# Reshaping a nanobody against a bacterial cupin

A tyrosine in a loop of the target meets both CDR1 and CDR3 of the starting nanobody. The target is a bacterial cupin type-2 domain-containing protein, possibly shown as just one domain. All structures and binding effects here are computed, not measured.

Target sequence: MIVRQAEVVPFDFYGLEIRDYTARQEGSSSVAEIIVPGGAGHPEAWSKRSDKYYYLISGQILFNIDGDPITLNAGDLCVIKKGQHFSYSNNSVEPARMILVHTPSFDLESEVIMEYKA

Starting nanobody: QVQLAESGGGLVQAGGSLRLSCAASGRLDSGGNMGWFRQAPGKERDFVAGIWLSNGNTYYADSVKGRFTITRDNYKNTLYLQMDSLKPEDTAVYYCKGYTFSEELRRIVAVWGQGTLVTVSS

A model of the two together, with the target as the first chain:
């Protein structure tokens, strides 16, 4: 089975442009492509279900994983285990491009976004 | 529904300082970030500085790191940008950005201010 990029409609999440290549099929894993514009990022979150594998194709991304800052460069892989808290930002003006794999497959109801509690 | 209003721009000599403010009217998404962006004449809007609302973590473009400081006053619902050691290349319209839930679109969307002009003379 082939999923053509032109057949995948991107959606916005906090300014991220996300193409979920596996959204229309059931499987053990999910695969998405993410474009991260300069200054965009992912809010602090964790998964009840899935490990996340971020492969950086181009650009540079600063991850924070359980409070530890880690810079991801093109060609690097960042693994975020189920239950780990993460966030990331693109501190460059140039967009970054990543591949994201979830295993088990992505489930929105299992994702927890951290919010400020006054 | 949510509006952002920048203030504090003006004319300053190179090496000087300015402090920008961004007052938010209404509820921003507390899981997201706020940030400052700038647009110089004839150029695209570029990232300057950001802050995560959930934990207060800040991040900066390389060109301003060590000179600019982003802060937030949660009580006043106001974002600040302290700009020190200003250079002529910092001349731009500065925009504040945040995120809010759109009832019409049923999703989180960006909200932008109208901008404030900063001119740095040599």
């Amino acid at each position: 089975m082939i999923v053509r990029q032109a057949e995948v409609v991107p959606f916005d999440f906090y300014g991220l442009e996300i193409r979920d290549y596996t959204a229309r099929q059931e499987g053990s894993s999910s695969v998405a492509e993410i474009i991260v514009p300069g200054g965009a990022g992912h809010p602090e979150a964790w998964s009840k279900r899935s490990d996340k594998y971020y492969y950086l194709i181009s650009g540079q991304i600063l991850f924070n994983i359980d409070g530890d800052p880690i810079t991801l460069n093109a060609g690097d892989l960042c693994v975020i285990k189920k239950g780990q808290h993460f966030s990331y930002s693109n501190n460059s003006v140039e967009p970054a491009r990543m591949i994201l794999v979830h295993t088990p497959s992505f489930d929105l109801e299992s994702e927890v976004i951290m919010e400020y509690k006054a | 529904q949510v509006q952002l209003a920048e203030s504090g721009g003006g004319l300053v000599q190179a090496g000087g300082s300015l402090r920008l403010s961004c007052a938010a009217s209404g509820r921003l998404d507390s899981g997201g970030n706020m940030g400052w962006f700038r647009q110089a004449p004839g150029k695209e809007r570029d990232f300057v500085a950001g802050i995560w609302l959930s934990n207060g973590n800040t991040y900066y473009a390389d060109s301003v790191k060590g000179r600019f400081t982003i802060t937030r006053d949660n009580y006043k619902n106001t974002l600040y940008l302290q700009m020190d050691s200003l250079k002529p290349e910092d001349t731009a319209v500065y925009y504040c950005k945040g995120y809010t839930f759109s009832e019409e679109l049923r999703r989180i969307v960006a909200v932008w201010g109208q901008g404030t002009l900063v001119t740095v003379s040599s």

Numbering is sequential along each chain, not by an antibody scheme. The tyrosine is target Tyr14, and the site also includes the target's Gly38–Glu44 stretch, the region from Ser87 to Val93, and Tyr116 with its neighbours. Changes are always to the binder. Each variant is made from, and compared with, the best design so far, called the working design.

## 1. Gly31Ala/Asn33Gln/Ile108Val

In CDR1, Gly31 grazes target Tyr14, Pro43, Met114 and Glu115, and Asn33 just reaches Gly39. In CDR3, Ile108 rests on Tyr14. With these changes, predicted affinity rises, and the variant becomes the working design.

Ala31 now packs against target Glu115, Gln33 hydrogen-bonds to the Gly39 backbone, and Val108 keeps the Tyr14 contact. An added methyl and a longer amide plausibly close small gaps, though no change can be credited alone.

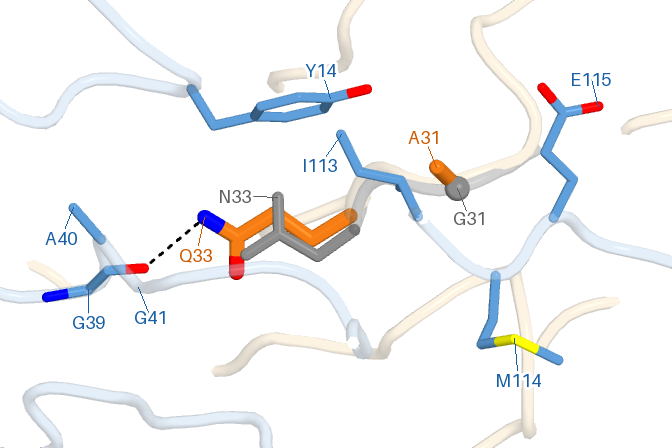
Gly31Ala and Asn33Gln near target Tyr14, Gly39 and Glu115, with old side chains gray, new ones orange and target residues blue. Throughout, dashed lines are the polar contacts of just the one model drawn; the description keeps to bonds found in a majority of the models.

## 2. Gly32Asn/Tyr99Asp

Binder Gly32 brushes target Tyr14, while Tyr99 in CDR3 packs on that residue and hydrogen-bonds to its backbone. The variant's predicted grip loosens sharply.

No reliable binding arrangement emerges. Aspartate probably lacks the reach and surface of the tyrosine, and asparagine may crowd a position that had no side chain.

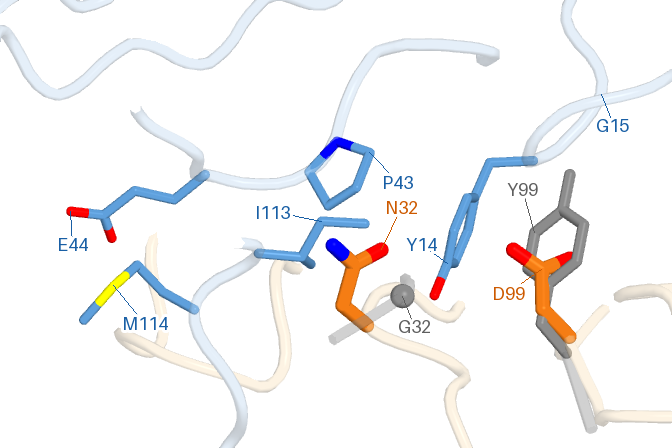
Gly32Asn/Tyr99Asp laid onto the working design's pose, near target Tyr14 and Gly15.

## 3. Asp29Ser/Tyr99Trp

Asp29 in CDR1 and Tyr99 each pack against target Tyr14 and hydrogen-bond to it. The model says that replacing them greatly weakens the interface.

Ser29 keeps a hydrogen bond but loses the packing. Trp99 lies against target Tyr14 and Gly15 without the backbone bond. Each replacement does only part of its predecessor's job, which suggests that Tyr14 needs both kinds of contact.

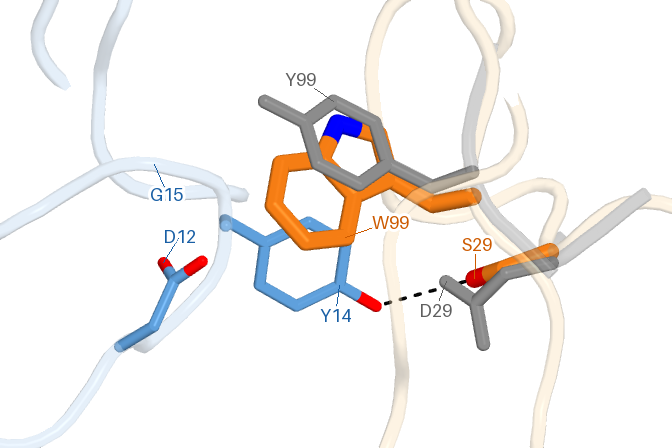
Tyr99Trp and Asp29Ser beside target Asp12, Tyr14 and Gly15.

## 4. Asp29Ser/Ala31Gly/Leu53Ile

Binder Asp29 holds target Tyr14, Ala31 leans on Glu115, and Leu53 in CDR2 skims Tyr116. Relative to the working design, computed affinity is much lower.

The binder cannot be placed with confidence. Gly31 was compatible with binding in the starting model, so suspicion falls more on Ser29, shared with variant 3, or on the branching of Ile53 next to the backbone.

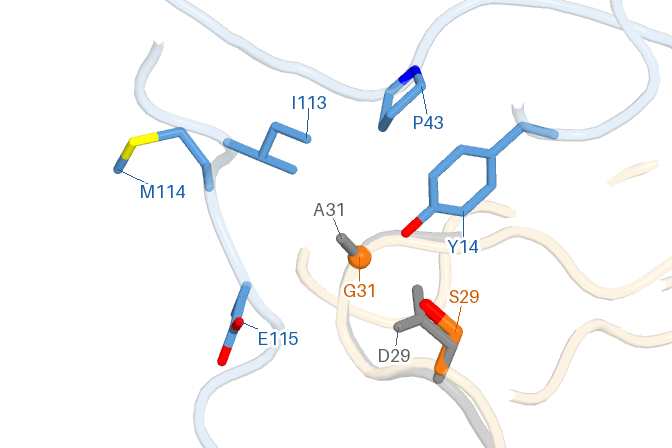
Ala31Gly and Asp29Ser laid onto the working design's pose, near target Tyr14 and Glu115.

## 5. Trp52Ser/Ser54Asn

In CDR2, Trp52 covers target Gly41, His42 and Pro43, and Ser54 sits against Glu115. The modelled grip of this variant is far looser.

Its position on the target is uncertain. Serine probably leaves bare the surface that the indole ring covered, while asparagine may fit poorly at 54.

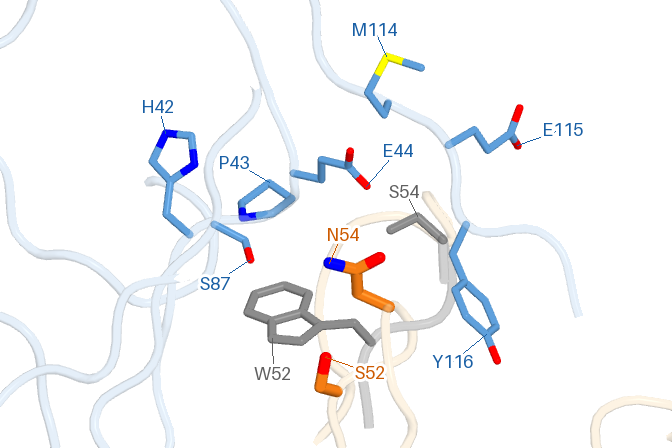
Ser54Asn and Trp52Ser near target His42, Pro43, Glu44 and Glu115.

## 6. Ala31Leu/Arg107Gln/Val108Glu

Binder Ala31 touches target Glu115, Arg107 in CDR3 forms a salt bridge with Asp12, and Val108 packs on Tyr14. According to the model, these changes severely weaken the interface.

No convincing complex forms. Removing a positive charge and adding a negative one near acidic Asp12 is likely unfavourable, and leucine may be too large for position 31.

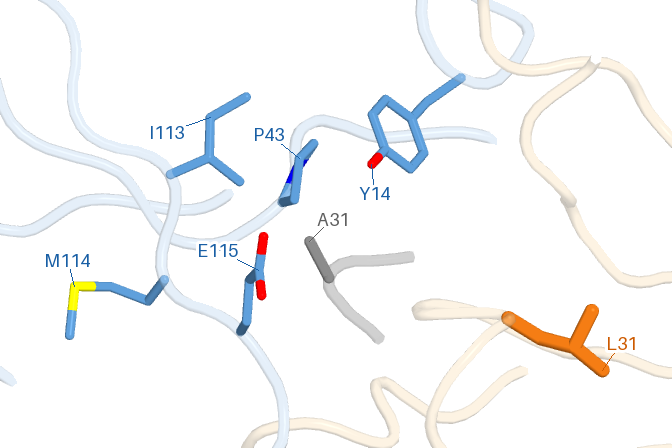
Ala31Leu laid onto the working design's pose, near target Tyr14, Met114 and Glu115.

## 7. Asp29Leu/Ala31Phe/Tyr99Val

Binder Asp29 and Tyr99 supply hydrogen bonds to target Tyr14, with Ala31 nearby against Glu115. Predicted affinity drops steeply.

The model finds no dependable placement. None of the new side chains can hydrogen-bond, and a phenyl ring needs much more room than a methyl. Extra hydrophobic surface seems a poor substitute for polar partners here.

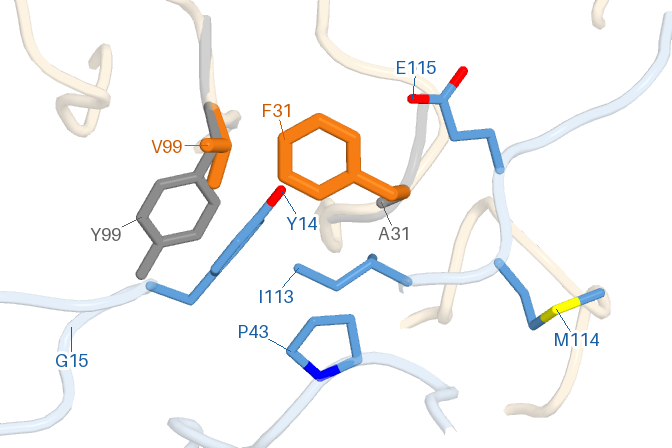
Ala31Phe and Tyr99Val laid onto the working design's pose, near target Tyr14 and Glu115.

## 8. Trp52Gln/Leu105Glu

Binder Trp52 lies across target Gly41, His42 and Pro43, whereas Leu105 in CDR3 has no lasting contact with the target. The predicted grip tightens, and both changes enter the working design.

Gln52 still packs on Pro43 and adds a hydrogen bond to the His42 backbone. Binder Gln33 moves its bond from the backbone of Gly39 to that of Gly41, where it also packs, and Ser54 gains a bond to target Glu44. The slimmer residue at 52 may let its neighbours settle closer. Glu105 makes no steady contact, so any contribution from it is unexplained.

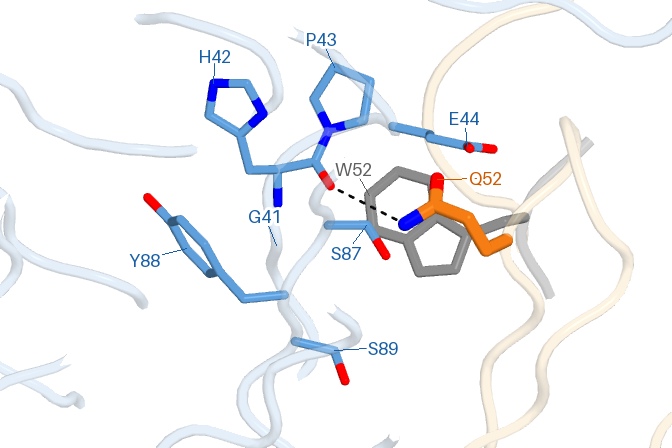
Trp52Gln beside target Gly41, His42, Pro43 and Glu44.

## 9. Gln33Asn/Gln52Trp

These changes restore the starting residues where the binder's glutamines bond to the backbone of target Gly41 and His42. The model says the interface is about as strong as before, and the working design stays.

Asn33 only grazes Gly39, Trp52 again covers Gly41 to Pro43, and binder Ser54 loses its bond to Glu44. Broad aromatic packing apparently can stand in for this polar network, so those hydrogen bonds alone may not explain the gain in variant 8.

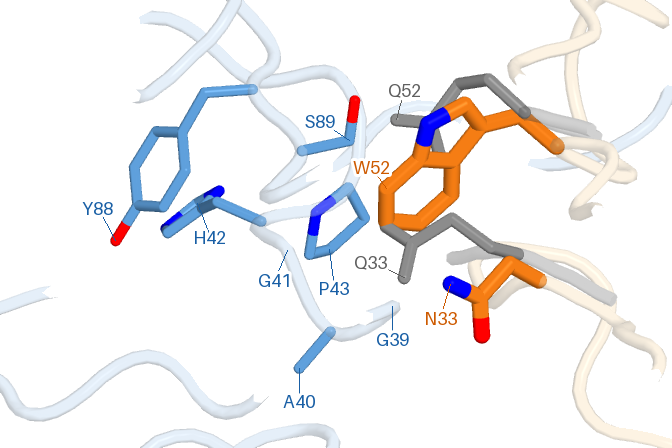
Gln52Trp and Gln33Asn along target Gly39 to Pro43.

## 10. Asp29Glu/Ser30Arg

Binder Asp29 engages target Tyr14. Ser30 hydrogen-bonds to Glu115 and pairs backbone to backbone with Tyr116. Computed affinity falls far below that of the working design.

No trustworthy arrangement is found. Glutamate preserves the charge at 29, and arginine might seem to suit Glu115, but both are longer than the residues they replace. Close fit in CDR1 may matter more than matching charges.

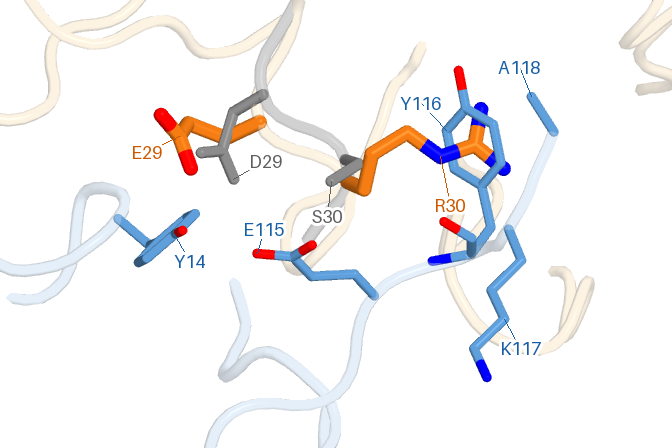
Asp29Glu/Ser30Arg laid onto the working design's pose, near target Tyr14, Glu115 and Tyr116.

## 11. Gln52Phe/Tyr59Phe

Binder Gln52 bonds to the target's His42 backbone and touches Pro43. Tyr59, also in CDR2, packs on Ser89 and Asn91. The modelled grip tightens, making this variant the working design.

Phe52 gives up the hydrogen bond but spans target Pro43, Ser87 and Ser89, while binder Gln33 stops packing on Gly41. Phe59 keeps the tyrosine's packing. That tyrosine's initial bond to the Gly39 backbone is already absent before this change, so its hydroxyl is probably dispensable. The wider reach of Phe52 may help, though it is not tested alone.

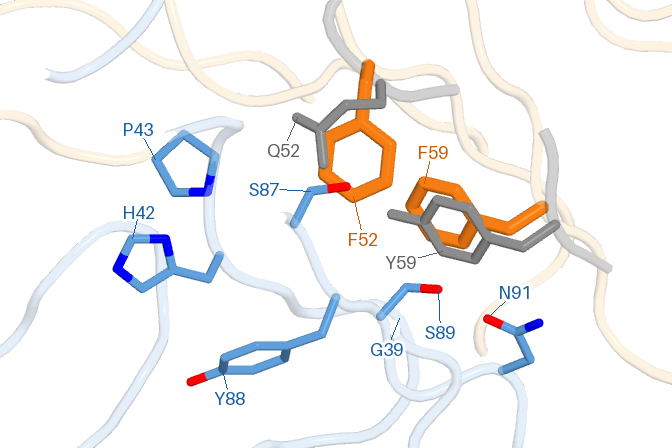
Gln52Phe and Tyr59Phe against target Pro43, Ser87, Ser89 and Asn91.

## 12. Asp29Gly/Ala31Ser

Binder Asp29 packs and bonds with target Tyr14, while Ala31 now only brushes Tyr14 and Ile113 to Glu115. In the model, these changes weaken the interface substantially.

The binder shifts. Gly29 has no stable contact, and Ser31 skims target Asp12, Tyr14 and Gly15. Binder Gln33 picks up Tyr14 and Ala40, but Ser30 loses its bonds to Glu115 and Tyr116, and framework Asp46 leaves Val93. Asp29 may therefore help hold CDR1 in register.

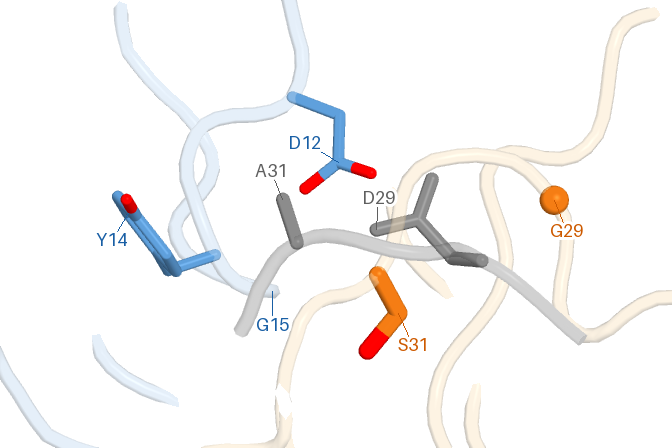
Ala31Ser and Asp29Gly near target Asp12, Tyr14 and Gly15, with the old binder laid onto the new pose.

## 13. Gly32Tyr/Phe52Val

Binder Gly32 lightly touches target Tyr14 and Pro43, and Phe52 lies on Pro43, Ser87 and Ser89. Predicted affinity is greatly lowered.

The complex is poorly defined. Tyrosine probably overfills the space at 32, while valine may be too short to span the surface beneath 52.

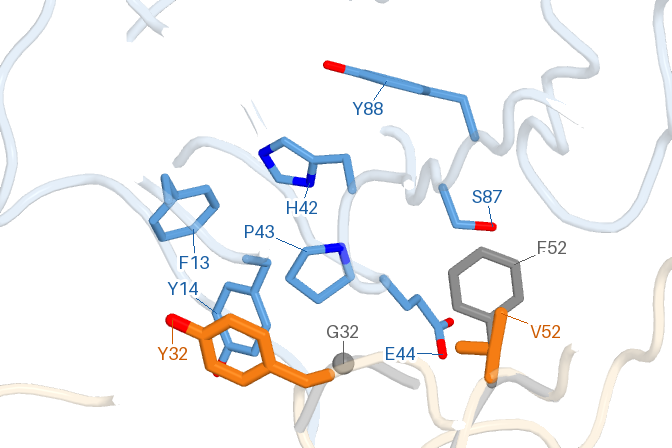
Phe52Val and Gly32Tyr laid onto the working design's pose, near target Tyr14, Pro43 and Ser87.

## 14. Gly32Lys/Phe52Leu/Arg107Ile

Binder Gly32 lies near target Tyr14, Phe52 packs around Pro43, and Arg107 pairs with Asp12. The expected grip becomes much looser.

Again the binder has no clear placement. Isoleucine cannot form the salt bridge, leucine lacks a flat ring, and lysine adds bulk and charge at 32. Any of these could be responsible.

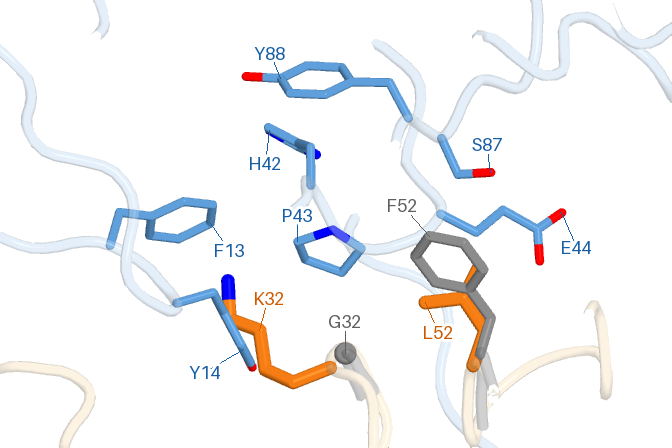
Phe52Leu and Gly32Lys laid onto the working design's pose, near target Tyr14, Pro43 and Ser87.

## 15. Tyr99Leu/Val108Leu

Both CDR3 residues pack on target Tyr14, and Tyr99 also bonds to its backbone. The model predicts a far weaker interface.

It offers no reliable complex. Position 108 accepts both isoleucine and valine, making Leu99 the likelier cause. Like the aspartate, tryptophan and valine tried there, leucine cannot present a hydroxyl at the tip of a ring.

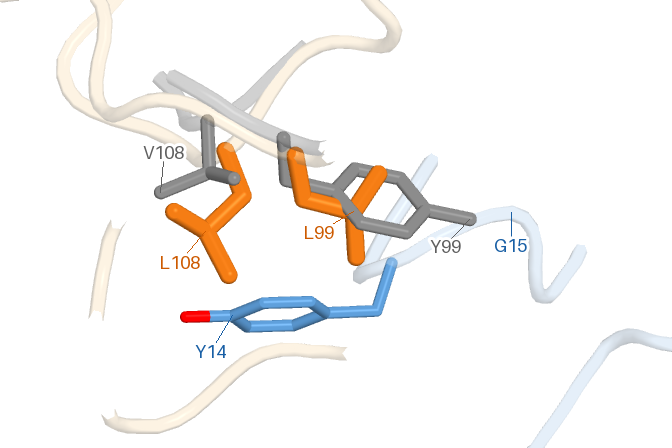
Val108Leu and Tyr99Leu laid onto the working design's pose, beside target Tyr14 and Gly15.

## 16. Gly32Ser/Ser54Phe

Binder Gly32 grazes target Tyr14 and Pro43. Ser54 bonds to Glu44 and packs against Met114 and Glu115. Computed affinity decreases sharply.

The binding arrangement is uncertain. Phenylalanine puts a large nonpolar ring where a hydroxyl served an acidic partner. Even serine may be too much at 32 if the loop needs a backbone shape that favours glycine.

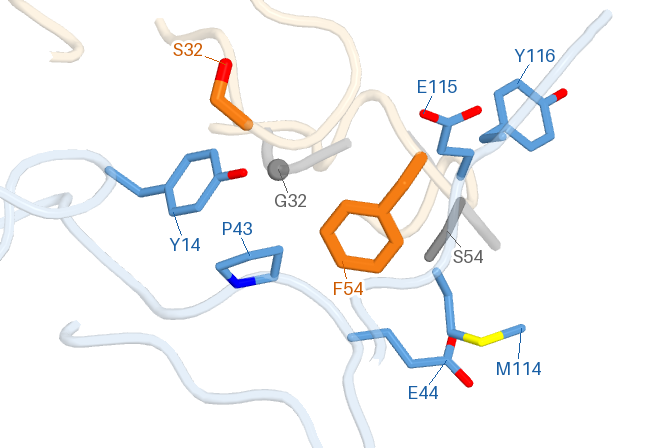
Ser54Phe and Gly32Ser near target Tyr14, Glu44, Met114 and Glu115.

## 17. Ala31Trp/Asn55His

Binder Ala31 sits lightly between target Tyr14 and Ile113 to Glu115, while Asn55 in CDR2 hydrogen-bonds to Glu44. The predicted grip slackens greatly.

The nanobody docks differently, with His55 against target Tyr14 and Ile113 and Trp31 making no consistent contact. As with leucine and phenylalanine, a large residue at 31 may not fit the original arrangement.

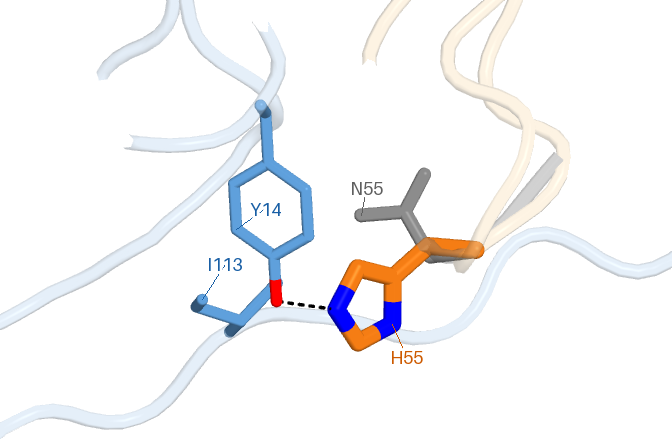
Asn55His near target Tyr14 and Ile113, with the old binder laid onto the new pose.

## 18. Asp29Ile/Ser54Gly/Asn55Thr

Binder Asp29 bonds to target Tyr14, and Ser54 and Asn55 both bond to Glu44. The model says these changes leave the interface much weaker.

No well-supported complex appears. Isoleucine and glycine have no polar side chain, and threonine has less reach than asparagine, so the hold on both Tyr14 and Glu44 probably suffers.

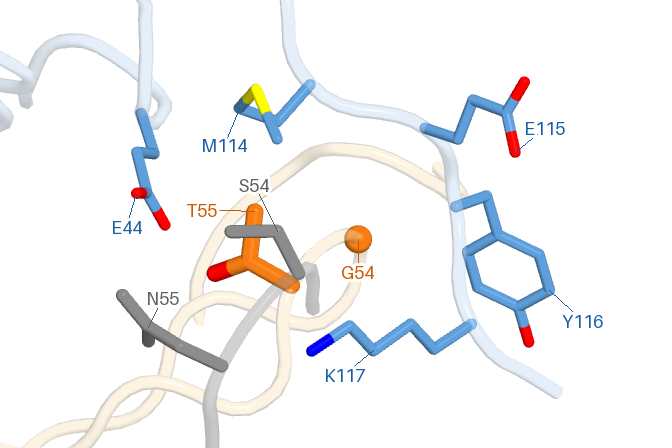
Ser54Gly and Asn55Thr near target Glu44, Met114 and Glu115.

## 19. Gly32Tyr/Leu53Ile

Both positions make only glancing contact, Gly32 with target Tyr14 and Pro43, and Leu53 with Tyr116. Predicted affinity is lowered by a wide margin.

The model cannot settle on a placement. Phe52 is intact this time, strengthening the suspicion that Tyr32 is disruptive, although Ile53 also appears in the poorly ranked variant 4. A residue with little contact is not necessarily free to vary.

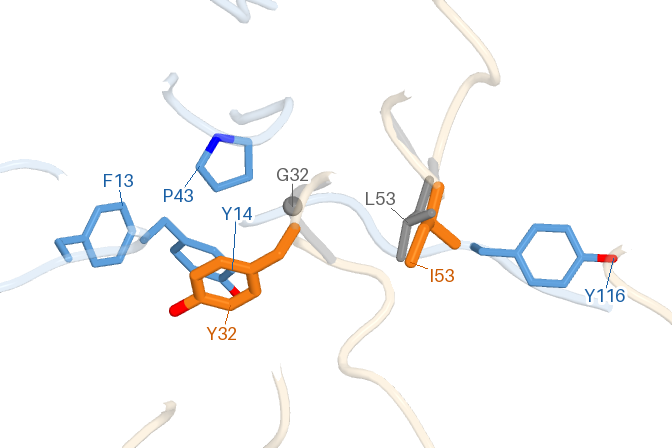
Gly32Tyr/Leu53Ile laid onto the working design's pose, near target Tyr14, Pro43 and Tyr116.

## The final design

Variant 11 is the best overall, with a confidently modelled interface and predicted binding far better than the start. It carries Gly31Ala/Asn33Gln/Trp52Phe/Tyr59Phe/Leu105Glu/Ile108Val.

Final nanobody: QVQLAESGGGLVQAGGSLRLSCAASGRLDSAGQMGWFRQAPGKERDFVAGIFLSNGNTFYADSVKGRFTITRDNYKNTLYLQMDSLKPEDTAVYYCKGYTFSEEERRVVAVWGQGTLVTVSS

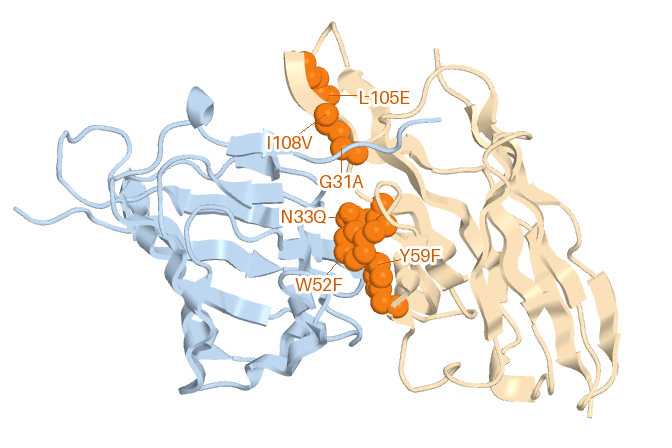
The whole final complex, with the target pale blue, the binder pale orange and side chains that differ from the start as orange spheres.

## What this target wants from a binder

Most changes come in groups, so the preferences of single positions are inferences. Around target Tyr14, the predictions favour Asp29 and Tyr99, each combining packing with a hydrogen bond, supported by valine or isoleucine at 108. Binder Arg107 supplies a positive partner for target Asp12.

Target Glu44, Glu115 and Tyr116 are served by the binder's small polar Ser30, Ser54 and Asn55, with framework Asn74 also bonding to Tyr116. Over target Pro43, Ser87 and Ser89, the favoured residue is Phe52, though glutamine and tryptophan are workable at that position. Beside it, Gln33 reaches the target backbone and Phe59 packs on Ser89 and Asn91. Framework Phe37, Asp46 and Phe47 complete the contact around target Gly39 and Val93.

The predictions argue against any side chain at binder position 32, anything larger than alanine at 31, longer residues at 29 and 30, and serine, valine or leucine at 52. Above all, they disfavour giving up the polar contacts to target Tyr14 and Glu44.